The target is a minor tail protein, shown here as a sequence that may cover just one domain. The binder, an antibody Fv, sits against a patch of its strands and neighbouring loops.

Target: MAEGWTKDPGAKLDYHFDWIRWLEAGESITTSTFEVTAGLTVENTENVATNTTVWLSGGQRGQAYTITNRVVTSAGRIDERSAILRVRDR

Starting antibody: VH: EVQLQQSGAELVRAGSSVKMSCKASGYTFTKWVINWVKQRPGQGLEWIGYIVTLNGEGKYNEKFKGKTTLTVDKSSSTAYMQLRSLTSEDSAVYFCARNGGGGYQYAFAYWGQGTTLTVSS VL: DIQMTQTTSSLSASLGDRVTISCRASQDISNYLNWYQQKPDGTVSLLIYYASNLLSGVPSRFSGSGSGTDYSLTISNLEQEDIATYFCQQSSSYPTTFGGGTKLEIK

The predicted pose of the binder on its target:
């Protein structure tokens, strides 16, 4: 989703990936990692059985950044998803 | 169909290292971890760990940390296991295996044929 | 770590017999229990997952049962091709662990 996320330049905000529709019955996320385009700072991360969360700060005004979440599940499946974060111009 | 083809038998001297391979086919290699399992003669099976094929990160059974390094070459769909500082305790058959997905409730649905390692003193 | 115990290491039976192989976990594994067959040539195959689900293509004379800490594999109407070693495995938590195996021979 290219338009899913925004933040103000000075904000520190949490962003969320919902994996429930991709997961099979009884399957849970066991490992979650995040990669972000240079210019953003990852402040914290967490995951629960079906969802992952990243806290992001920084970024230049008017720039767009890619956030990639990579997961490994209890079934040994691997996938990654990305979102675009746009830092507001003002 | 999913297949895991392992490298041939190894005879190596104590104190040296060995690297064996597991070539995967019939599925998208980077979508599944590869597990490794040890079987000593006349004994049960021990899980060594798995490699995350997408990024090369390993998860290890604590018993095998320091002995074992798991790696991957995505371009050839091949996982590798290196064993260091070999002793007679390392003489075993080593299998690679892949999970069967959530429907199989974390079972190892696909197995390689095994690689026999003999460590001589 | 969860320990898996197969108290019978070797078992001898006649063709046509019904045999039962037991597996015990050191703690509740909530039916995350799998059974594997290792043929004499060393080939390992999954037979049963989640305690009782038979893998497609496995003969119906194989069945699994149990719950909690106590599980069993039953082979009815034993055939020559059933000569193998049978391993249970818990997949409830890491490290995943296996029983010591039960070697089945036809007398």
């Amino acid at each position: 989703m290219a338009e899913g996320w925004t933040k103000d330049p000075g904000a520190k905000l949490d962003y969320h990936f919902d994996w429930i529709r991709w997961l099979e019955a009884g399957e849970s996320i066991t490992t979650s990692t995040f990669e972000v385009t240079a210019g953003l700072t990852v402040e914290n991360t967490e995951n629960v059985a079906t969802n992952t969360t990243v806290w992001l700060s920084g970024g230049q005004r008017g720039q767009a950044y890619t956030i990639t979440n990579r997961v490994v599940t209890s079934a040994g499946r691997i996938d990654e998803r990305s979102a675009i974060l746009r830092v507001r111009d003002r | 169909e999913v297949q895991l083809q392992q490298s041939g038998a190894e005879l190596v001297r104590a104190g040296s290292s060995v690297k064996m391979s597991c070539k995967a086919s019939g599925y998208t290699f980077t979508k599944w971890v590869i597990n490794w399992v040890k079987q000593r003669p006349g004994q049960g099976l021990e899980w060594i760990g798995y490699i995350v094929t997408l990024n090369g990160e390993g998860k290890y059974n604590e018993k095998f940390k320091g002995k074992t390094t798991l790696t991957v070459d995505k371009s050839s769909s091949t996982a590798y296991m290196q064993l260091r500082s070999l002793t007679s305790e390392d003489s075993a058959v080593y299998f690679c295996a892949r999970n069967g997905g959530g429907g199989y409730q974390y079972a190892f649905a696909y197995w390689g044929q095994g690689t026999t390692l003999t460590v001589s003193s | 770590d969860i320990q898996m115990t197969q108290t019978t290491s070797s078992l001898s039976a006649s063709l046509g017999d019904r045999v039962t192989i037991s597996c015990r976990a050191s703690q509740d594994i909530s039916n995350y229990l799998n059974w594997y067959q290792q043929k004499p040539d060393g080939t390992v195959s999954l037979l049963i997952y989640y305690a009782s689900n038979l893998l497609s293509g496995v003969p119906s004379r194989f069945s699994g049962s149990g719950s909690g800490t106590d599980y069993s594999l039953t082979i009815s109407n034993l055939e020559q091709e059933d000569i193998a070693t049978y391993f249970c495995q818990q997949s409830s938590s890491y490290p995943t662990t296996f029983g010591g195996g039960t070697k089945l021979e036809i007398k």

All structures and binding effects here are computed predictions, not laboratory measurements. Numbering runs sequentially along each chain, and target residues are always labelled as such.

At the start, heavy-chain K31 and V33 pair backbones with target I78 and G76, CDR-H2 rests against target R70, V72 and I78, and CDR-H3 reaches the loops. Each candidate is built on, and compared with, the best design so far: the incumbent.

## Candidate 1

Should heavy-chain G101L go into the affinity-maturation round?

Result: Optional; predicted binding seems unaffected, and the incumbent stays. Leucine leans on target E24, which glycine only grazed, but neighbouring G102 loses its backbone hydrogen bond to that residue. The effects may cancel.

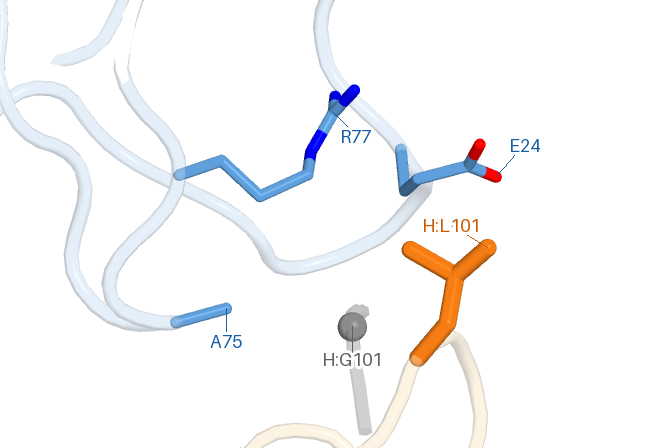
Heavy-chain G101L beside target E24, A75 and R77, with the old residue gray, the new one orange and the target blue. Each close-up shows one of several predicted models, with close polar atoms joined by dashes; the text counts only contacts that most of the models share.

## Candidate 2

After heavy-chain V33I+Y104H+Y106N, does the antibody bind more or less avidly?

Result: More avidly, the model suggests, making this the incumbent. I33 keeps valine's contacts with target G76 and I78, and neither residue at 104 makes steady contact. N106 gives up tyrosine's hydrogen bonds to target G26 and S74, while Q105 gains one to that serine. These contacts don't explain the gain or single out a mutation.

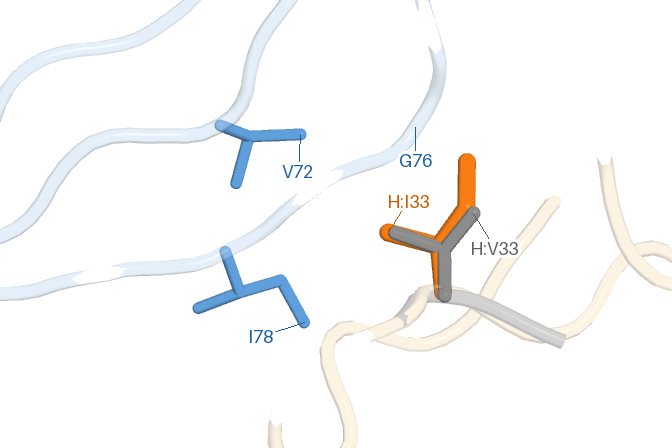
Heavy-chain V33I beside target V72, G76 and I78.

## Candidate 3

What does heavy-chain V52E do to affinity?

Result: Nothing meaningful; predicted affinity holds steady, and the incumbent stays. In CDR-H2, glutamate retains valine's contact with target V72 but not target I78. Q105 also loses its hydrogen bond to target S74.

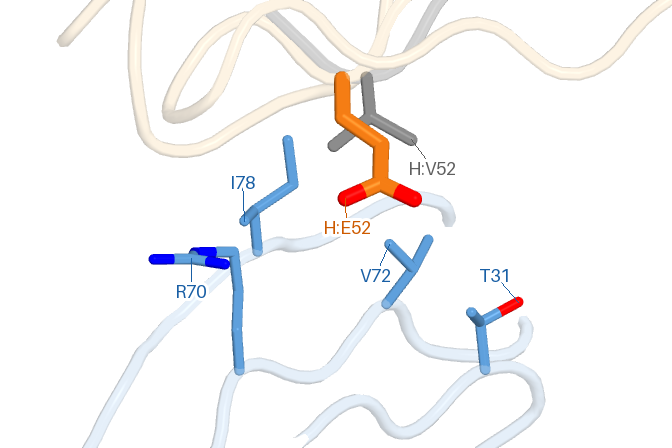
Heavy-chain V52E among target T31, R70, V72 and I78.

## Candidate 4

Should heavy-chain V52F be carried forward?

Result: No; it is predicted to undermine binding severely. Valine fits against target V72 and I78, whereas the phenylalanine variant cannot be placed reliably. The rigid ring is probably too bulky for a space that tolerates flexible glutamate.

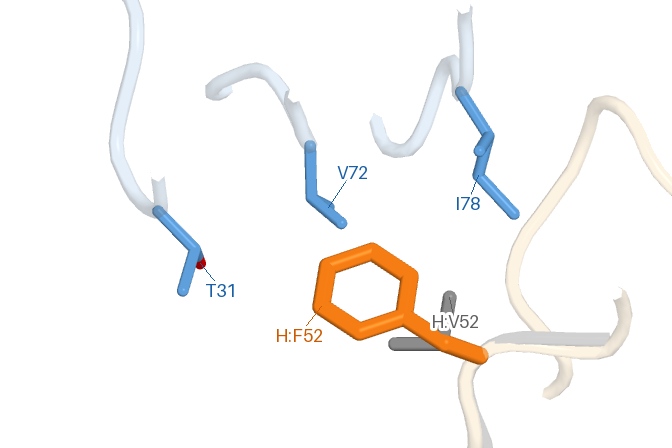
Heavy-chain V52F, laid onto the earlier pose, with target T31, V72 and I78.

## Candidate 5

After heavy-chain Q105H+A107G, is binding tighter or looser?

Result: Tighter, by prediction, so both join the incumbent. H105 trades glutamine's hydrogen bond to target S74 for a glancing contact with target A75, and position 107 still makes no steady contact. H104 settles against target G26, while G102 loses its bond to target E24. CDR-H3 may be reseating itself, though neither mutation can be credited alone.

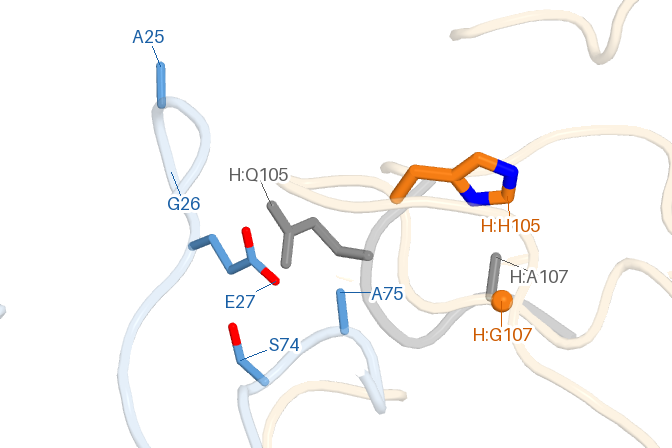
Heavy-chain Q105H+A107G near target A25, G26, E27, S74 and A75.

## Candidate 6

What does heavy-chain N99D+G102F do to affinity?

Result: Lowers it, in the model. D99 holds on to target A75 but loses asparagine's contact with target G76. G102 skims target E24, E27, A75 and R77, whereas phenylalanine finds no steady partner. Either the new charge or reduced loop flexibility could be responsible.

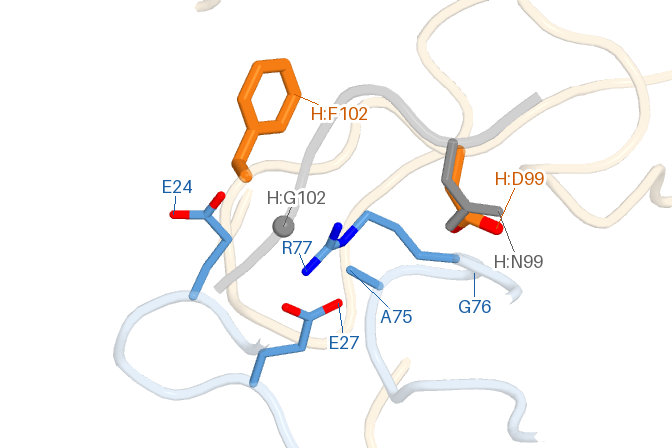
Heavy-chain N99D+G102F with target E24, E27, A75, G76 and R77.

## Candidate 7

Should heavy-chain K31Y+N99K+G102N go into the maturation round?

Result: No; predicted binding suffers greatly, and no trustworthy arrangement emerges. Tyrosine cannot reproduce K31's salt bridge to target D79. Lysine adds length and charge where N99 meets target A75 and G76, and asparagine replaces a glycine lying close to the target loops. Any of these could contribute.

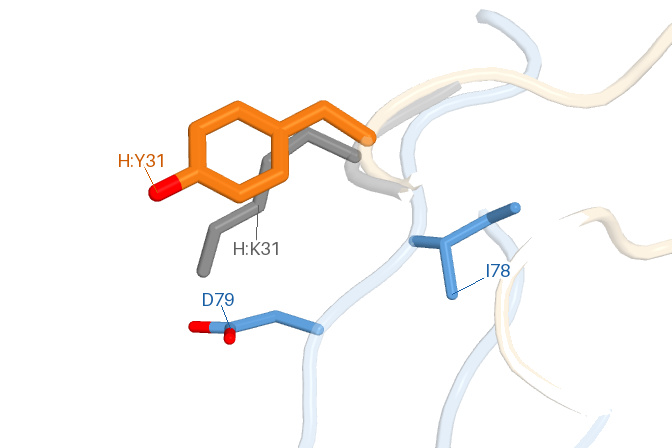
Heavy-chain K31Y beside target I78 and D79.

## Candidate 8

After heavy-chain V52E on the present incumbent, does the antibody bind more or less avidly?

Result: More avidly, the prediction says, and E52 is kept. Again it retains contact with target V72 and loses target I78, but now N99 gains a hydrogen bond to the backbone of target A75. This mutation was neutral before Q105H+A107G, so its value appears to depend on CDR-H3.

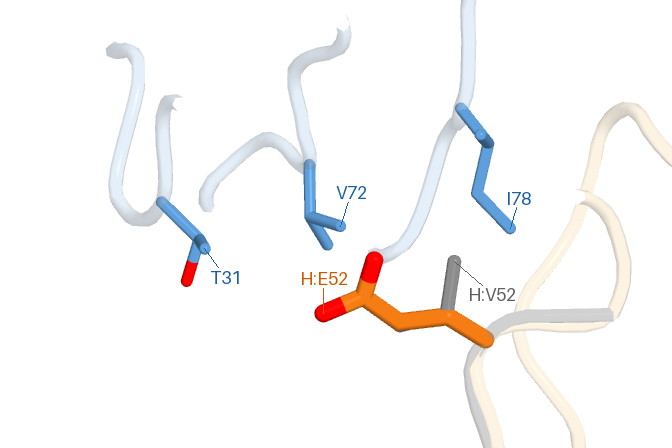
Heavy-chain V52E beside target T31, V72 and I78.

## Candidate 9

What does heavy-chain I33V+G101F+N106Y do to affinity?

Result: Predicted affinity falls. V33 preserves isoleucine's contacts, F101 reaches target E24 and R77, and Y106 swaps asparagine's bond to the target S74 backbone for tyrosine's original hydrogen bonds. H104 shifts from target G26 to target A25, L54 leaves target E80, and N99 loses its bond to target A75. The added aromatic contacts may come at the expense of overall fit.

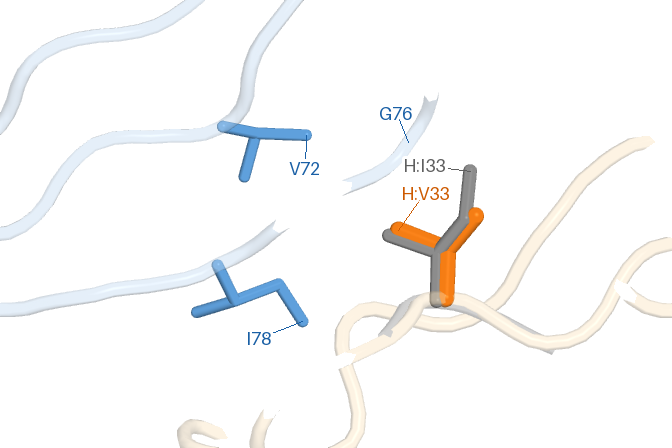
Heavy-chain I33V with target V72, G76 and I78.

## Candidate 10

Should heavy-chain N99Y+G101S be carried forward?

Result: No; it is expected to weaken binding. Y99 lies against target A75 and G76 but lacks asparagine's hydrogen bond, and S101 loses glycine's light touch on target A75. A compact amide probably suits this stretch of backbone better than a ring.

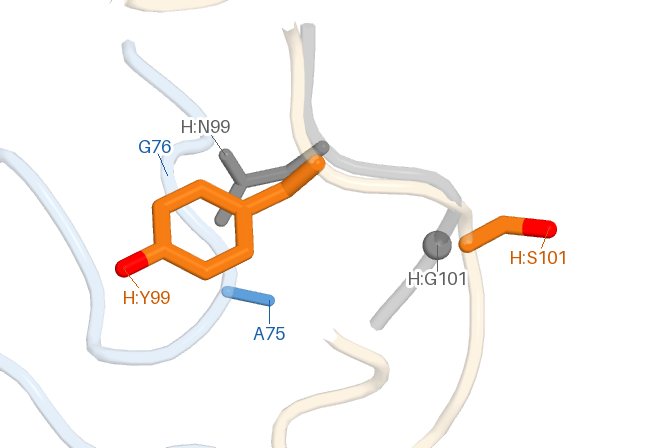
Heavy-chain N99Y+G101S near target A75 and G76.

## Candidate 11

After heavy-chain K31R+L54N+G101D, is binding tighter or looser?

Result: Looser, according to the model. R31 preserves lysine's backbone bond and salt bridge. L54 spans target R70, I78 and E80, but polar N54 reaches only the isoleucine, and D101 slips away from target A75. Lost hydrophobic packing is a plausible cause, as is an added acid near an acidic target loop.

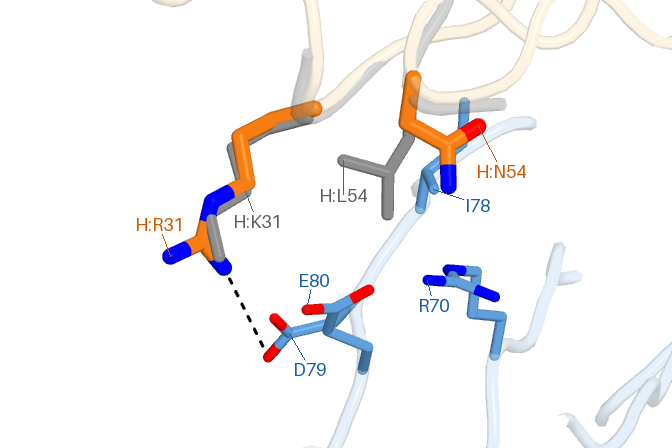
Heavy-chain K31R+L54N with target R70, I78, D79 and E80.

## Candidate 12

What does heavy-chain Y50N+G103K+N106S do to affinity?

Result: Lowers it, by prediction. N50 loses tyrosine's faint contacts with target T31 and V72. K103 rests on target A25 where glycine brushed both loops. The hydrogen bonds from positions 106 and 99 to the backbone of target S74 and A75 disappear. New ones, from heavy-chain H104 to target A25 and light-chain Y32 to target G26, apparently don't compensate.

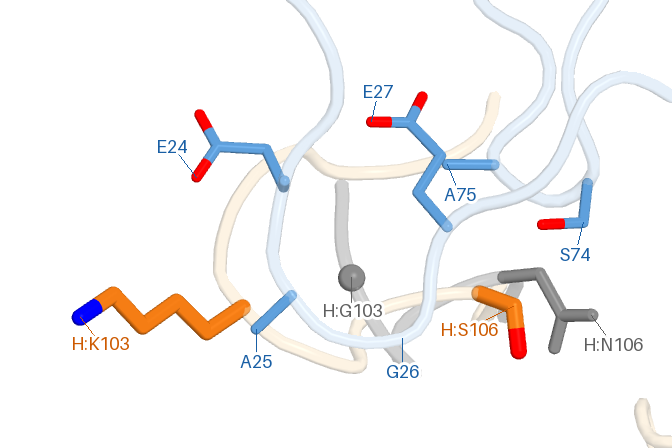
Heavy-chain G103K+N106S near target E24 through E27, S74 and A75.

## Candidate 13

Should heavy-chain G102Y+H104L go into the maturation round?

Result: No; modelled binding weakens. L104 meets target G26 just as histidine does. Y102 loses glycine's slight contacts with target E27 and R77, and N99's bond to target A75 vanishes. As with G102F, a ring may distort the loop, though neither is tested alone.

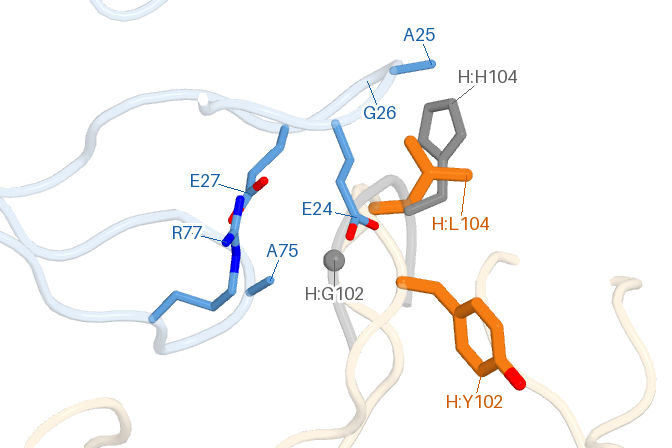
Heavy-chain G102Y+H104L with target E24 through E27, A75 and R77.

## Candidate 14

After heavy-chain N55A, does the antibody bind more or less avidly?

Result: More avidly, the model indicates, and this becomes the incumbent. Alanine still touches target R70, while E52 gains a salt bridge to that arginine and contact with target I78. W32 also reaches target G76. Trimming position 55 plausibly lets the opposite charges meet.

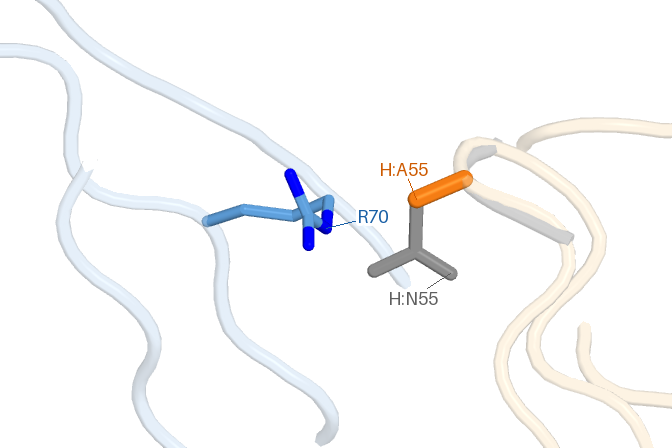
Heavy-chain N55A beside target R70.

## Candidate 15

What does heavy-chain T30I+G103E with light-chain Y32P do to affinity?

Result: Computed affinity drops, so the incumbent stays. Heavy-chain I30, like threonine, only grazes target I78, while heavy-chain E103 and light-chain P32 lose their predecessors' faint loop contacts. In the heavy chain, I33 replaces E52 against target V72, N99 loses its hydrogen bond, and H104 leaves target G26. Repulsion between E103 and target E24 and E27 is one possible cause.

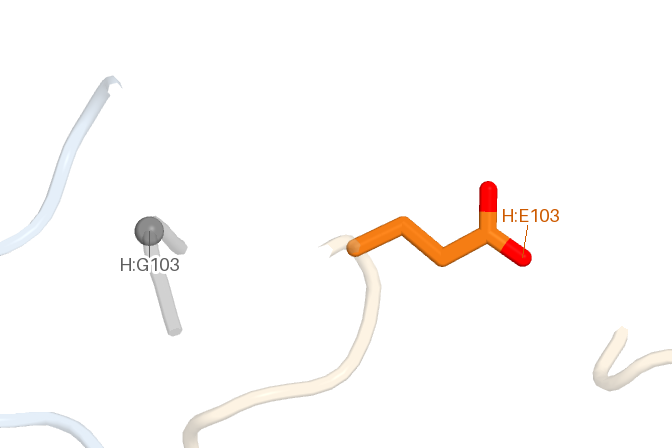
Heavy-chain G103E, with the old binder laid onto the new pose and no target residue close enough to draw.

## What this target wants

Candidate 14 is the overall best, predicted to bind far better than the starting antibody. It carries heavy-chain V33I+V52E+N55A+Y104H+Q105H+Y106N+A107G.

Final antibody: VH: EVQLQQSGAELVRAGSSVKMSCKASGYTFTKWIINWVKQRPGQGLEWIGYIETLAGEGKYNEKFKGKTTLTVDKSSSTAYMQLRSLTSEDSAVYFCARNGGGGHHNGFAYWGQGTTLTVSS VL: DIQMTQTTSSLSASLGDRVTISCRASQDISNYLNWYQQKPDGTVSLLIYYASNLLSGVPSRFSGSGSGTDYSLTISNLEQEDIATYFCQQSSSYPTTFGGGTKLEIK

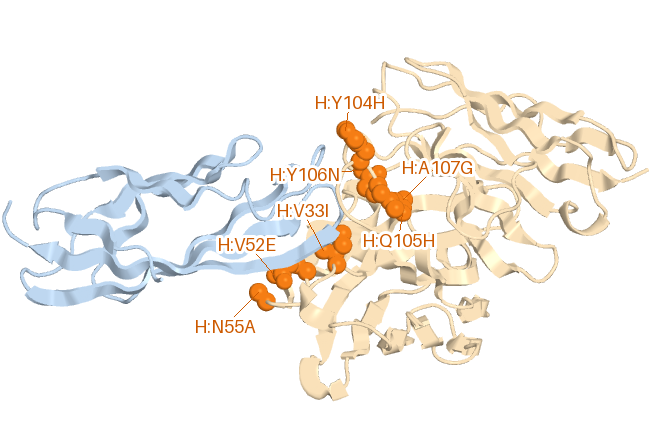
The final complex, with the target pale blue, the antibody pale orange and mutated side chains as orange spheres.

The predictions favor an interface carried by the heavy chain. In CDR-H1, positions 31 and 33 pair backbones with target I78 and G76, with a positive side chain at 31 for target D79 and a branched hydrophobic one at 33. Between them, W32 covers target G76 and R77.

In CDR-H2, they favor surrounding target R70 with acids at 52 and 57, leucine at 54 and a small residue at 55. In CDR-H3, they favor asparagines at 99 and 106, bonding to the backbone of target A75 and S74, with H104 against target G26.

They argue against phenylalanine at 52 and, less conclusively, against losing the charge at 31 or replacing N99 or L54. The glycines at 101 to 103 look best left alone: G101L is neutral, and every other candidate replacing one fares worse, though always with several mutations at once.